The target is glutamyl-tRNA amidotransferase from Candidatus Uhrbacteria.

Target sequence: MSIQEKISEDLKTAMKARQADVVTALRGLQSALKNKQIELQRELEDSEVIDVLKSSSKQLKDALQDFLKAERKDLIEKTQTELDLIAKFLPTPMERTKIREHVVKIATDIGVTTVADMGKLMGAVVKAIGATANGEDVRKEVDDFLKGKKE

Starting minibinder sequence: MSKEERKFVRKFLYYIKYLFYKYIYGDDDDVEELLKFLEELIKDKDEEVKRFMRRLWRRLLRGEITEEELARRFARFLRRMRRRRRRRRRR

The predicted pose of the binder on its target:
């Protein structure tokens, strides 16, 4: 079952359950996906759906920063709920311990041992796992690895 | 447009779509037509639209208007702009 089909099914369920906020959020997601589908003039693959959802999540996180600065607790809560809903359709981010394993393996494979090679290591790790790992977590694990090699 | 301006416009576009579906949406096609028209205005780099976006966002953050008021005011603004463009094209 595709992600778009899952979204459509959840929309129908939310309508039957009269969950107005969920219906509104899911309709917004469908509109963003429809716009992308019209742009490409073909059906979306799940990878493309994920890209749209990640973009939506990014825009909401940017708005959340504004709401936090303005101390708008009501908008903060609503925005967090929307982010949680979107996250339901995204793959689970890779755990930091798994990221650490990839960093160690890749650093060994390409021979990176020092902070001077941080950009090289970071680029290789992002290329290998960037689709499934949080970018900040990858950066932290790369930093920790190189810091641990600095004696 | 500057990088900061592009980021704001993208954020506003996503947020207003959410609010339109929440507060303006019935089963009418008007919401989708307004959003399509808004994309045209942004593509044309309309400065009036961008100034109005920032004014409403600032007022929202200050608690001077609600999300519902923001949605309704922006929808009315887009309808007015669309009518103005239709008159101009007939000339």
């Amino acid at each position: 079952m595709s992600i778009q089909e899952k979204i459509s099914e959840d929309l129908k369920t939310a309508m039957k359950a009269r969950q107005a906020d969920v219906v509104t959020a899911l309709r917004g997601l469908q509109s963003a996906l429809k716009n992308k589908q019209i742009e490409l003039q073909r059906e979306l693959e799940d990878s493309e759906v994920i890209d749209v959802l990640k973009s939506s999540s990014k825009q909401l996180k940017d708005a959340l920063q504004d709401f936090l600065k303005a101390e708008r607790k009501d908008l903060i809560e609503k925005t967090q709920t929307e982010l949680d809903l979107i996250a339901k359709f995204l793959p689970t981010p890779m755990e930091r311990t798994k990221i650490r394993e990839h960093v160690v393996k890749i650093a060994t494979d390409i021979g990176v041992t020092t902070v001077a090679d941080m950009g090289k290591l970071m680029g290789a790790v992002v290329k290998a796992i960037g689709a499934t790992a949080n970018g900040e977590d990858v950066r932290k694990e790369v930093d920790d690895f190189l810091k641990g090699k600095k004696e | 447009m500057s990088k900061e301006e592009r980021k704001f416009v993208r954020k506003f576009l996503y947020y207003i779509k959410y609010l339109f579906y929440k507060y303006i949406y019935g089963d009418d096609d008007d919401v989708e037509e307004l959003l399509k028209f808004l994309e045209e205005l942004i593509k044309d780099k309309d400065e009036e639209v961008k100034r109005f976006m920032r004014r409403l966002w600032r007022r929202l953050l200050r608690g001077e208007i609600t999300e519902e008021e923001l949605a309704r005011r922006f929808a009315r603004f887009l309808r007015r702009m669309r009518r103005r463009r239709r008159r101009r094209r007939r000339r």

Every structure here is predicted, and every binding outcome is inferred from those structures rather than measured.

Problem: What does p.Ala75Arg, in the binder's fourth helix, do to the starting design?

Solution: Predicted binding is about the same, so the starting design stays. Neither alanine nor arginine keeps a contact with the target here, which suggests that the added length and charge find no partner.

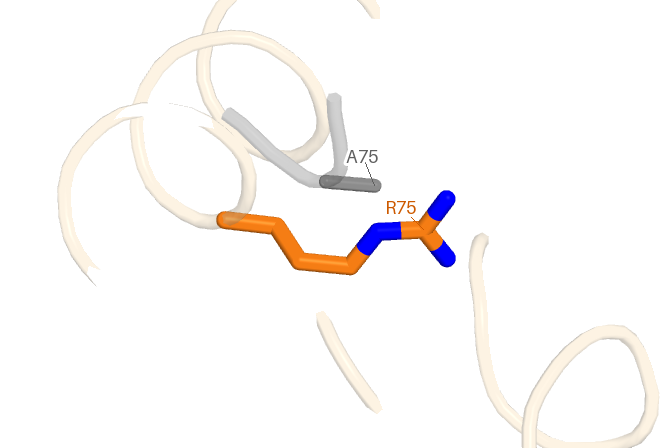
Binder replacement p.Ala75Arg, with the old side chain gray and the new one orange; target residues, otherwise blue, are too distant to appear. These views use one predicted model apiece and draw its polar contacts as dashes; a bond that most other predictions lack is treated as absent in the text.

Problem: How does p.Tyr18Ile + p.Tyr21Asn + p.Trp57Arg, in the binder's first and third helices, compare with the start?

Solution: This variant is expected to be a stronger binder, and all three replacements are carried forward. Binder Tyr18 lay against target Thr24 and Glu82, whereas the compact, hydrophobic Ile18 meets Gln59 and Leu60. Binder Tyr21 touched and hydrogen-bonded to target Ser31; the smaller Asn21 fits against Gly28, Ser31 and Ala32 and hydrogen-bonds to Asn35. Binder Trp57 covered target Ala63 and Phe67 and hydrogen-bonded to Asp66, while Arg57 forms a salt bridge with that aspartate.

The binder also shifts. Its Tyr15 gains target Ala63, its Tyr23 reaches Thr24, and its Lys22 forms a salt bridge with Glu82. In exchange, its Lys11 loses target Ala63 and a backbone hydrogen bond to Gln59, and its Tyr14 leaves Ser56. Shedding bulky rings may allow a closer fit and better charge pairing, but no single replacement can take the credit.

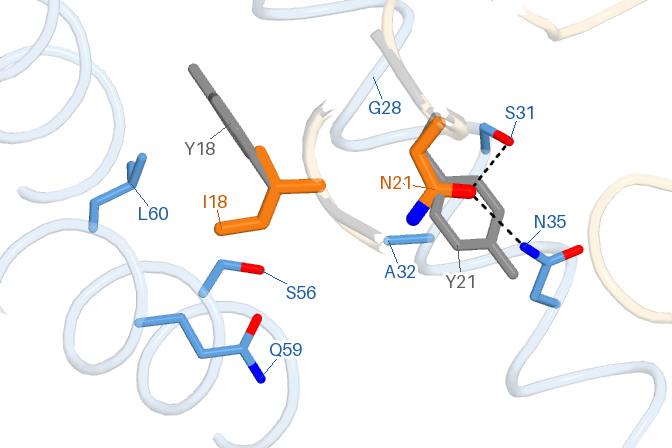
Binder p.Tyr18Ile + p.Tyr21Asn near target Gly28, Ser31, Asn35, Gln59 and Leu60, with the old binder overlaid on the new pose.

Problem: What follows from p.Asp29Tyr, early in the binder's second helix?

Solution: Expected binding is essentially unchanged, and the replacement is not kept. Neither residue engages the target steadily, which may be why trading a charge for a ring matters so little.

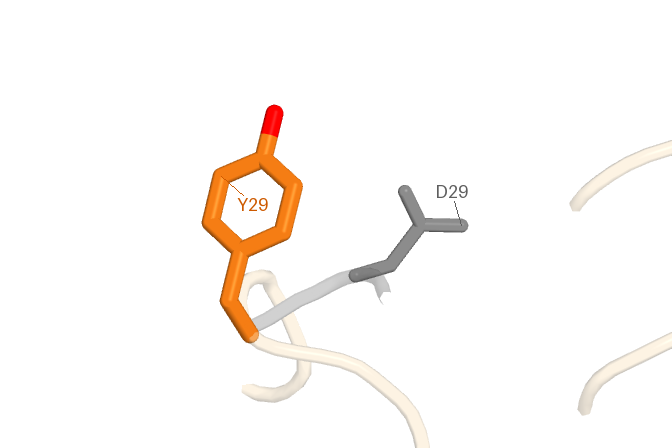
Binder p.Asp29Tyr, with no target residue near enough to draw.

Problem: How does the binder respond to p.Asp28Pro, one position earlier?

Solution: It is expected to be a much weaker binder than the best design so far. Binder Asp28 had no stable target contact, and the variant cannot be placed reliably, so contacts do not explain the result. Proline restricts the backbone and lacks an amide hydrogen, and it might alter how the second helix begins.

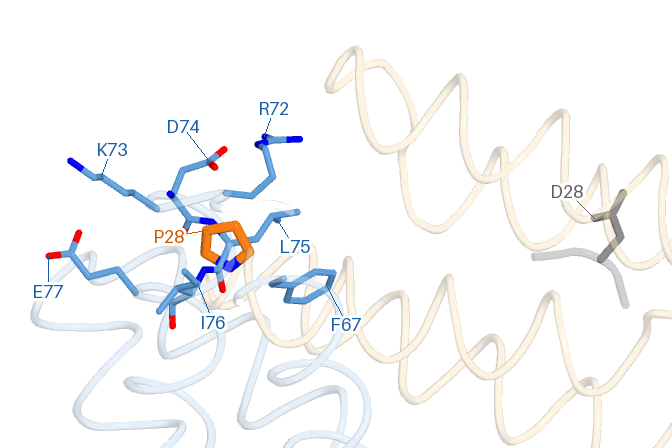
Binder p.Asp28Pro overlaid on the earlier pose, with target residues including Phe67, Arg72 and Leu75.

Problem: What is the effect of p.Tyr14Gly + p.Lys17Gln + p.Lys22Arg, all in the binder's first helix?

Solution: A much weaker binder is expected, and the set is dropped. Binder Tyr14 rested on target Gln59, which Gly14 only grazes. Binder Gln17 brushes it too, where Lys17 had no lasting contact. Binder Lys22 lay on target Thr24 and paired with Glu82, near the like-charged Lys78; Arg22 keeps the salt bridge but loses Thr24 and hydrogen-bonds to target Thr79. The binder sits differently, and this round alone cannot say which replacement is responsible.

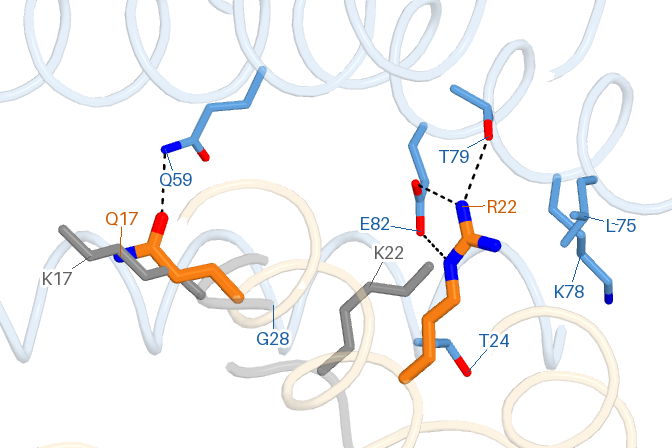
Binder p.Lys17Gln + p.Lys22Arg, with target residues including Thr24, Gln59, Thr79 and Glu82.

Problem: Where does p.Glu32Val, in the binder's second helix, leave the design?

Solution: The variant is expected to bind far more weakly, so Glu32 stays. That glutamate leaned on target Ile38, whereas valine holds no contact and the binder adopts another pose. The short, branched side chain may lack the reach, and it is also less suited to a helix.

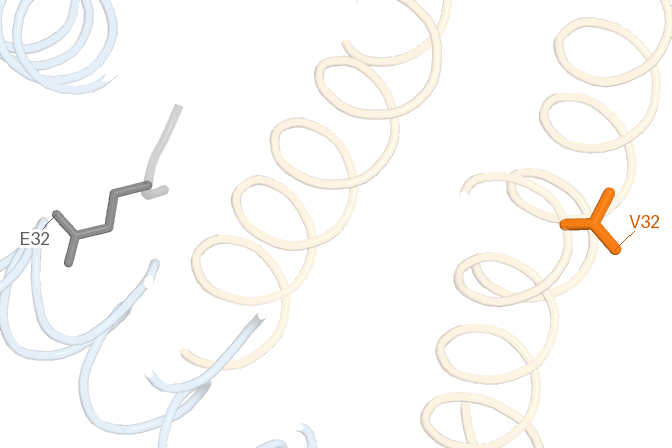
Binder p.Glu32Val, with the old binder overlaid on the new pose and no target residue within drawing range.

Problem: What happens with p.Leu60Tyr + p.Leu61Glu + p.Arg62Asp, at the end of the binder's third helix?

Solution: Predicted binding falls sharply, and none is kept. Binder Leu60 sat against target Phe67 and Leu75, with a backbone hydrogen bond to Arg72. Binder Leu61 touched target Phe67 and Ala70, and binder Arg62 skimmed target Arg72. The variant has no dependable placement. A bulkier ring and two acids plausibly suit this largely hydrophobic patch poorly, though their effects cannot be separated.

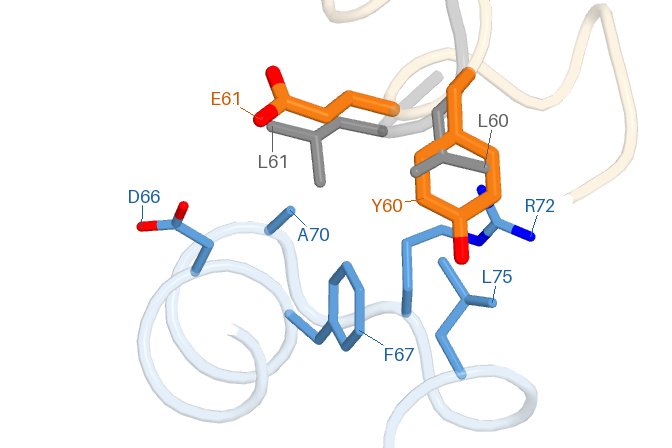
Binder p.Leu60Tyr + p.Leu61Glu overlaid on the earlier pose, beside target Asp66, Phe67, Ala70, Arg72 and Leu75.

Problem: What does p.Lys22Arg do by itself in the binder's first helix?

Solution: It is expected to give a far weaker binder, so lysine remains. Binder Lys22 touched target Thr24 and formed a salt bridge with Glu82, but with arginine no trustworthy pose emerges. Positive charge alone is evidently not enough. The broader guanidinium group may fit poorly in a site so close to target Lys78.

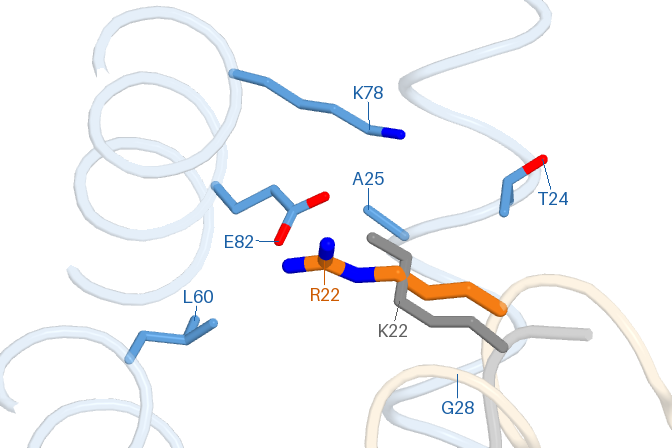
Binder p.Lys22Arg overlaid on the earlier pose, with target residues including Thr24, Lys78 and Glu82.

Problem: How does p.Lys22Arg + p.Glu32Asp + p.Glu67Phe, spanning the binder's first, second and fourth helices, fare?

Solution: The expectation is a much weaker binder, and the set is discarded. Its position is uncertain, leaving only the old contacts to read: binder Lys22 with target Thr24 and Glu82, binder Glu32 with target Ile38, and binder Glu67 with target Leu75 and Lys78. Phenylalanine cannot reproduce the salt bridge to Lys78, and aspartate shortens the reach, but p.Lys22Arg could account for the loss alone.

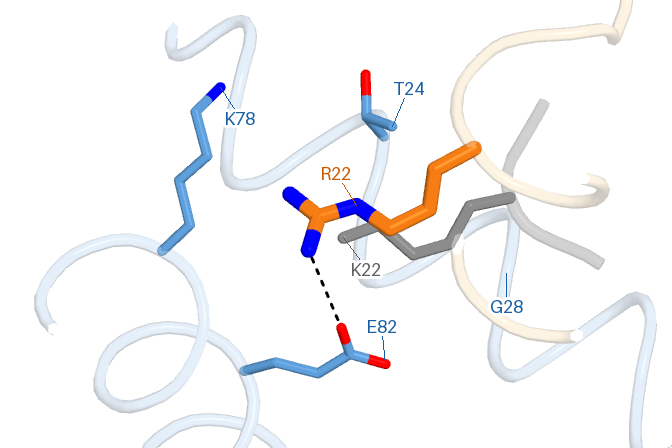
Binder p.Lys22Arg with target Thr24, Gly28, Lys78 and Glu82.

Problem: What comes of p.Tyr15Val + p.Asn21Gln + p.Glu67Ile, in the binder's first and fourth helices?

Solution: This design is expected to bind much more weakly and is set aside. Binder Tyr15 covered target Ala63 and Phe67, binder Asn21 nestled by target Gly28, Ser31 and Ala32 while hydrogen-bonding to Asn35, and binder Glu67 paired with target Lys78. No reliable new contacts can be read. Valine offers less surface, glutamine may be too long, and isoleucine has no charge; any of these could contribute.

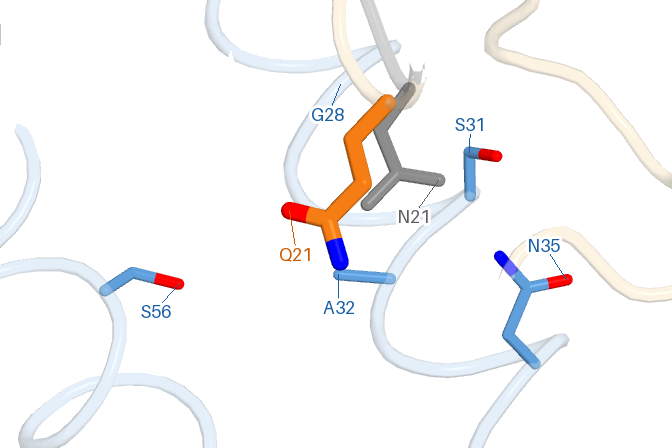
Binder p.Asn21Gln overlaid on the earlier pose, near target Gly28, Ser31, Ala32, Asn35 and Ser56.

Problem: What does p.Tyr14Gly do by itself in the binder's first helix?

Solution: The result is expected to be a stronger binder and becomes the best design so far. Binder Tyr14 rested on target Gln59, which Gly14 hardly reaches, but binder Ile18 now gains a contact with target Ser56. Removing the ring may let that isoleucine, one helical turn away, settle more snugly. The earlier loss with Gly14 therefore probably came from its companions, notably p.Lys22Arg.

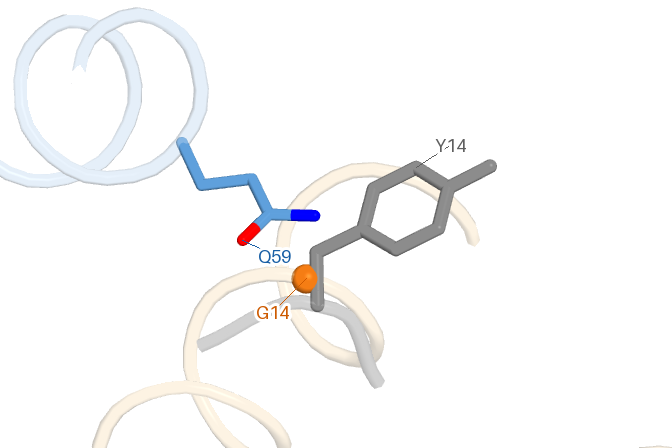
Binder p.Tyr14Gly beside target Gln59.

Problem: With Gly14 in place, how does p.Asp28Pro + p.Asp29Tyr + p.Leu38Glu in the binder's second helix perform?

Solution: A far weaker binder is predicted, and nothing is carried forward. Binder Asp28 only brushed target Lys34, while binder Asp29 and Leu38 had no regular partners. The variant cannot be positioned with confidence, and contacts explain little. The proline was already damaging alone, and putting a charge in place of leucine might also unsettle the fold.

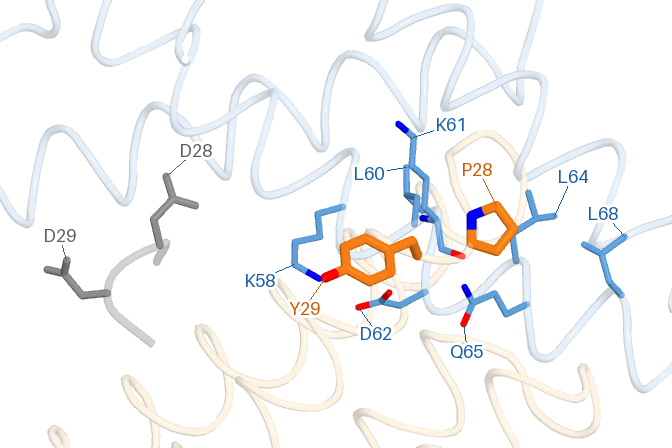
Binder p.Asp28Pro + p.Asp29Tyr overlaid on the earlier pose, with target residues including Lys58, Lys61, Asp62 and Gln65.

Problem: How does p.Lys22Arg behave now that the binder's first helix carries Gly14?

Solution: Again the variant is expected to be a much weaker binder, and Lys22 stays. The lysine lay against target Thr24 and Glu82, forming a salt bridge with the latter. Arginine retains that bridge and hydrogen-bonds to target Thr79, but the packing is lost and the pose changes. An extra hydrogen bond seems to be poor compensation for the original fit.

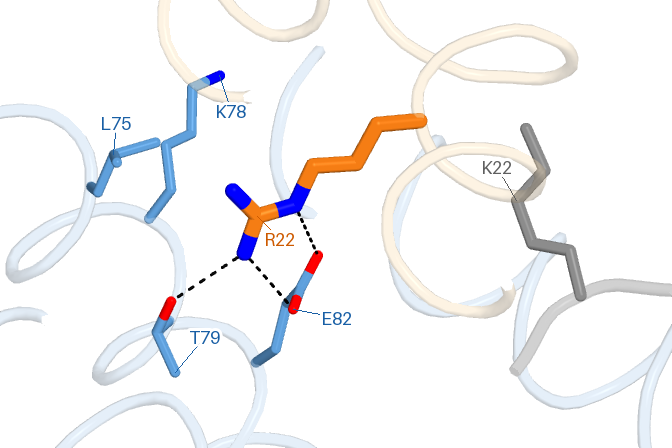
Binder p.Lys22Arg near target Leu75, Lys78, Thr79 and Glu82, with the old binder overlaid on the new pose.

Problem: What results from p.Asp28Pro + p.Asp29Tyr + p.Val49Thr, in the binder's second and third helices?

Solution: Modelled binding is far weaker, so the best design so far stands. Binder Asp28 lightly touched target Lys34, binder Asp29 and Val49 had no persistent contacts, and the variant finds no clear pose. The proline is the likeliest cause given its effect alone, although a cost from the more polar threonine cannot be excluded.

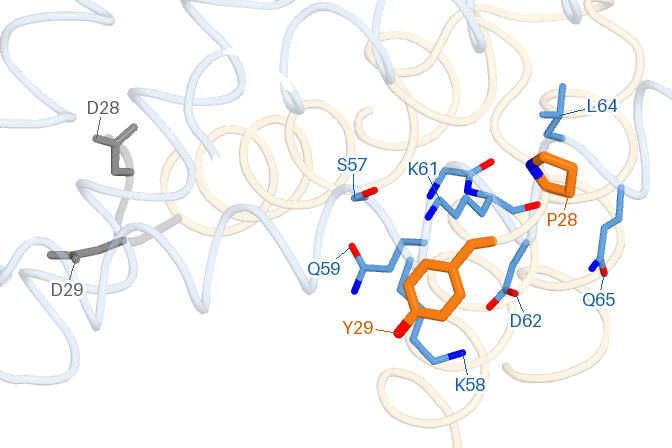
Binder p.Asp28Pro + p.Asp29Tyr overlaid on the earlier pose, with target residues including Ser57, Lys58, Lys61 and Gln65.

Problem: How does p.Gly14Glu + p.Lys22Leu + p.Glu32Ala, in the binder's first two helices, compare?

Solution: It is expected to be a much weaker binder and is not retained. Binder Gly14 grazed target Gln59, binder Lys22 paired with target Glu82, and binder Glu32 now rested on target Asn35. The new arrangement is unresolved. Restored bulk at position 14, a missing salt bridge at 22 and a shorter side chain at 32 are all possible causes.

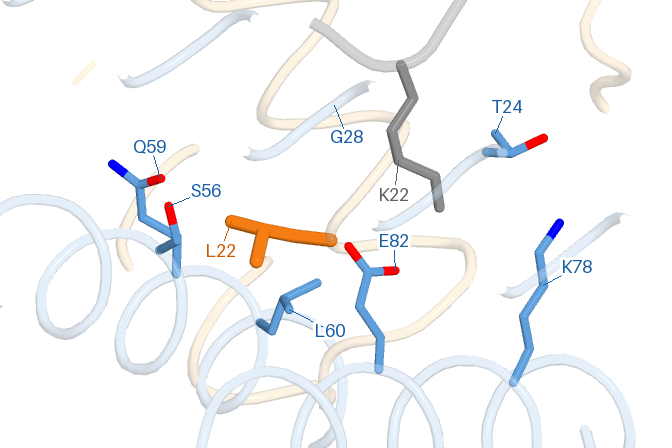
Binder p.Lys22Leu overlaid on the earlier pose, with target residues including Thr24, Leu60, Lys78 and Glu82.

Problem: What about p.Lys22Tyr + p.Asp28Trp + p.Gly63Tyr, in the binder's first helix, second helix and a loop?

Solution: Expected binding drops steeply, and all three are left behind. Tyrosine cannot replace the salt bridge from binder Lys22 to target Glu82. Binder Asp28 and Gly63 made only glancing contact with target Lys34 and Arg72, respectively, and large rings there might crowd the interface or strain the backbone. Without a credible pose, these remain guesses.

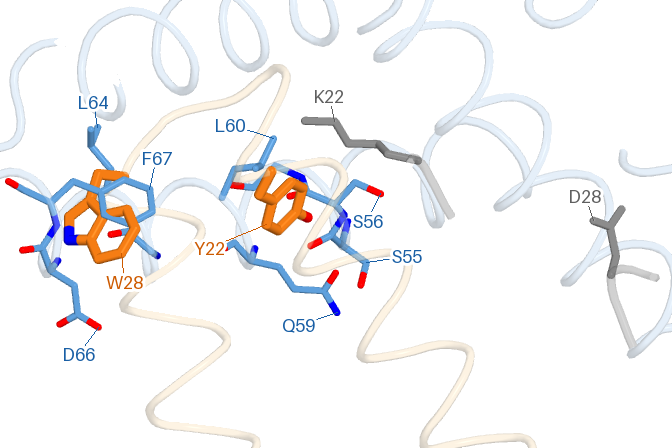
Binder p.Lys22Tyr + p.Asp28Trp overlaid on the earlier pose, with target residues including Ser56, Gln59, Leu60 and Phe67.

Problem: What does p.Asp46Ser do in the loop between the binder's second and third helices?

Solution: A much weaker binder is expected, so Asp46 is kept. Neither residue holds on to the target, yet the pose changes, and direct contacts offer no explanation. The aspartate may help shape the loop that positions the helices.

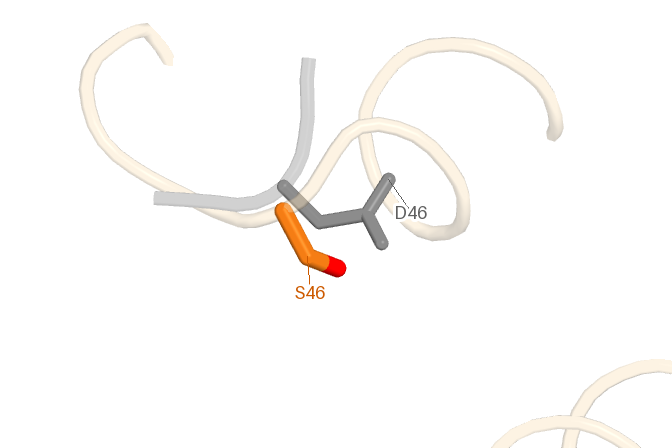
Binder p.Asp46Ser, with the old binder overlaid on the new pose and no target residue close enough to show.

The best design overall carries p.Tyr14Gly + p.Tyr18Ile + p.Tyr21Asn + p.Trp57Arg. It is expected to be a far stronger binder than the start, and its interface is predicted with confidence.

Final sequence: MSKEERKFVRKFLGYIKILFNKYIYGDDDDVEELLKFLEELIKDKDEEVKRFMRRLRRRLLRGEITEEELARRFARFLRRMRRRRRRRRRR

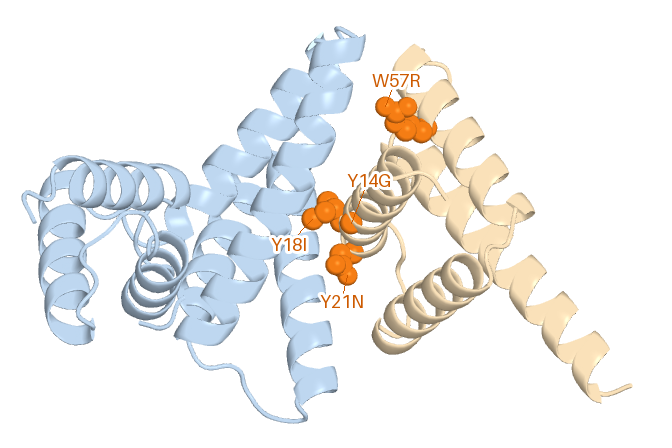
The whole final complex, with the target pale blue, the binder pale orange and side chains that differ from the start as orange spheres.

Along the binder's first helix, the predictions favor selective trimming: glycine over tyrosine at 14, a compact hydrophobic Ile18 against target Ser56, Gln59 and Leu60, and a small polar Asn21 hydrogen-bonding to target Ser31 and Asn35. Binder Tyr15 keeps its ring and joins binder Leu60 and Leu61 on the hydrophobic patch formed by target Ala63, Phe67, Ala70 and Leu75.

Around this packing, they favor complementary charges: binder Lys22 with target Glu82, binder Arg57 with target Asp66, and binder Glu67 with target Lys78. Binder Lys11 and Tyr23 add hydrogen bonds to target Gln65 and Lys78, respectively. Support for binder Ile18, Asn21 and Arg57 is collective, and binder positions 15, 60, 61 and 67 were likewise changed only in combinations.

The predictions argue most clearly against giving the binder arginine at 22, proline at 28, valine at 32 or serine at 46, each costly alone. They favor keeping lysine itself at 22, and caution even with residues that make little or no contact with the target.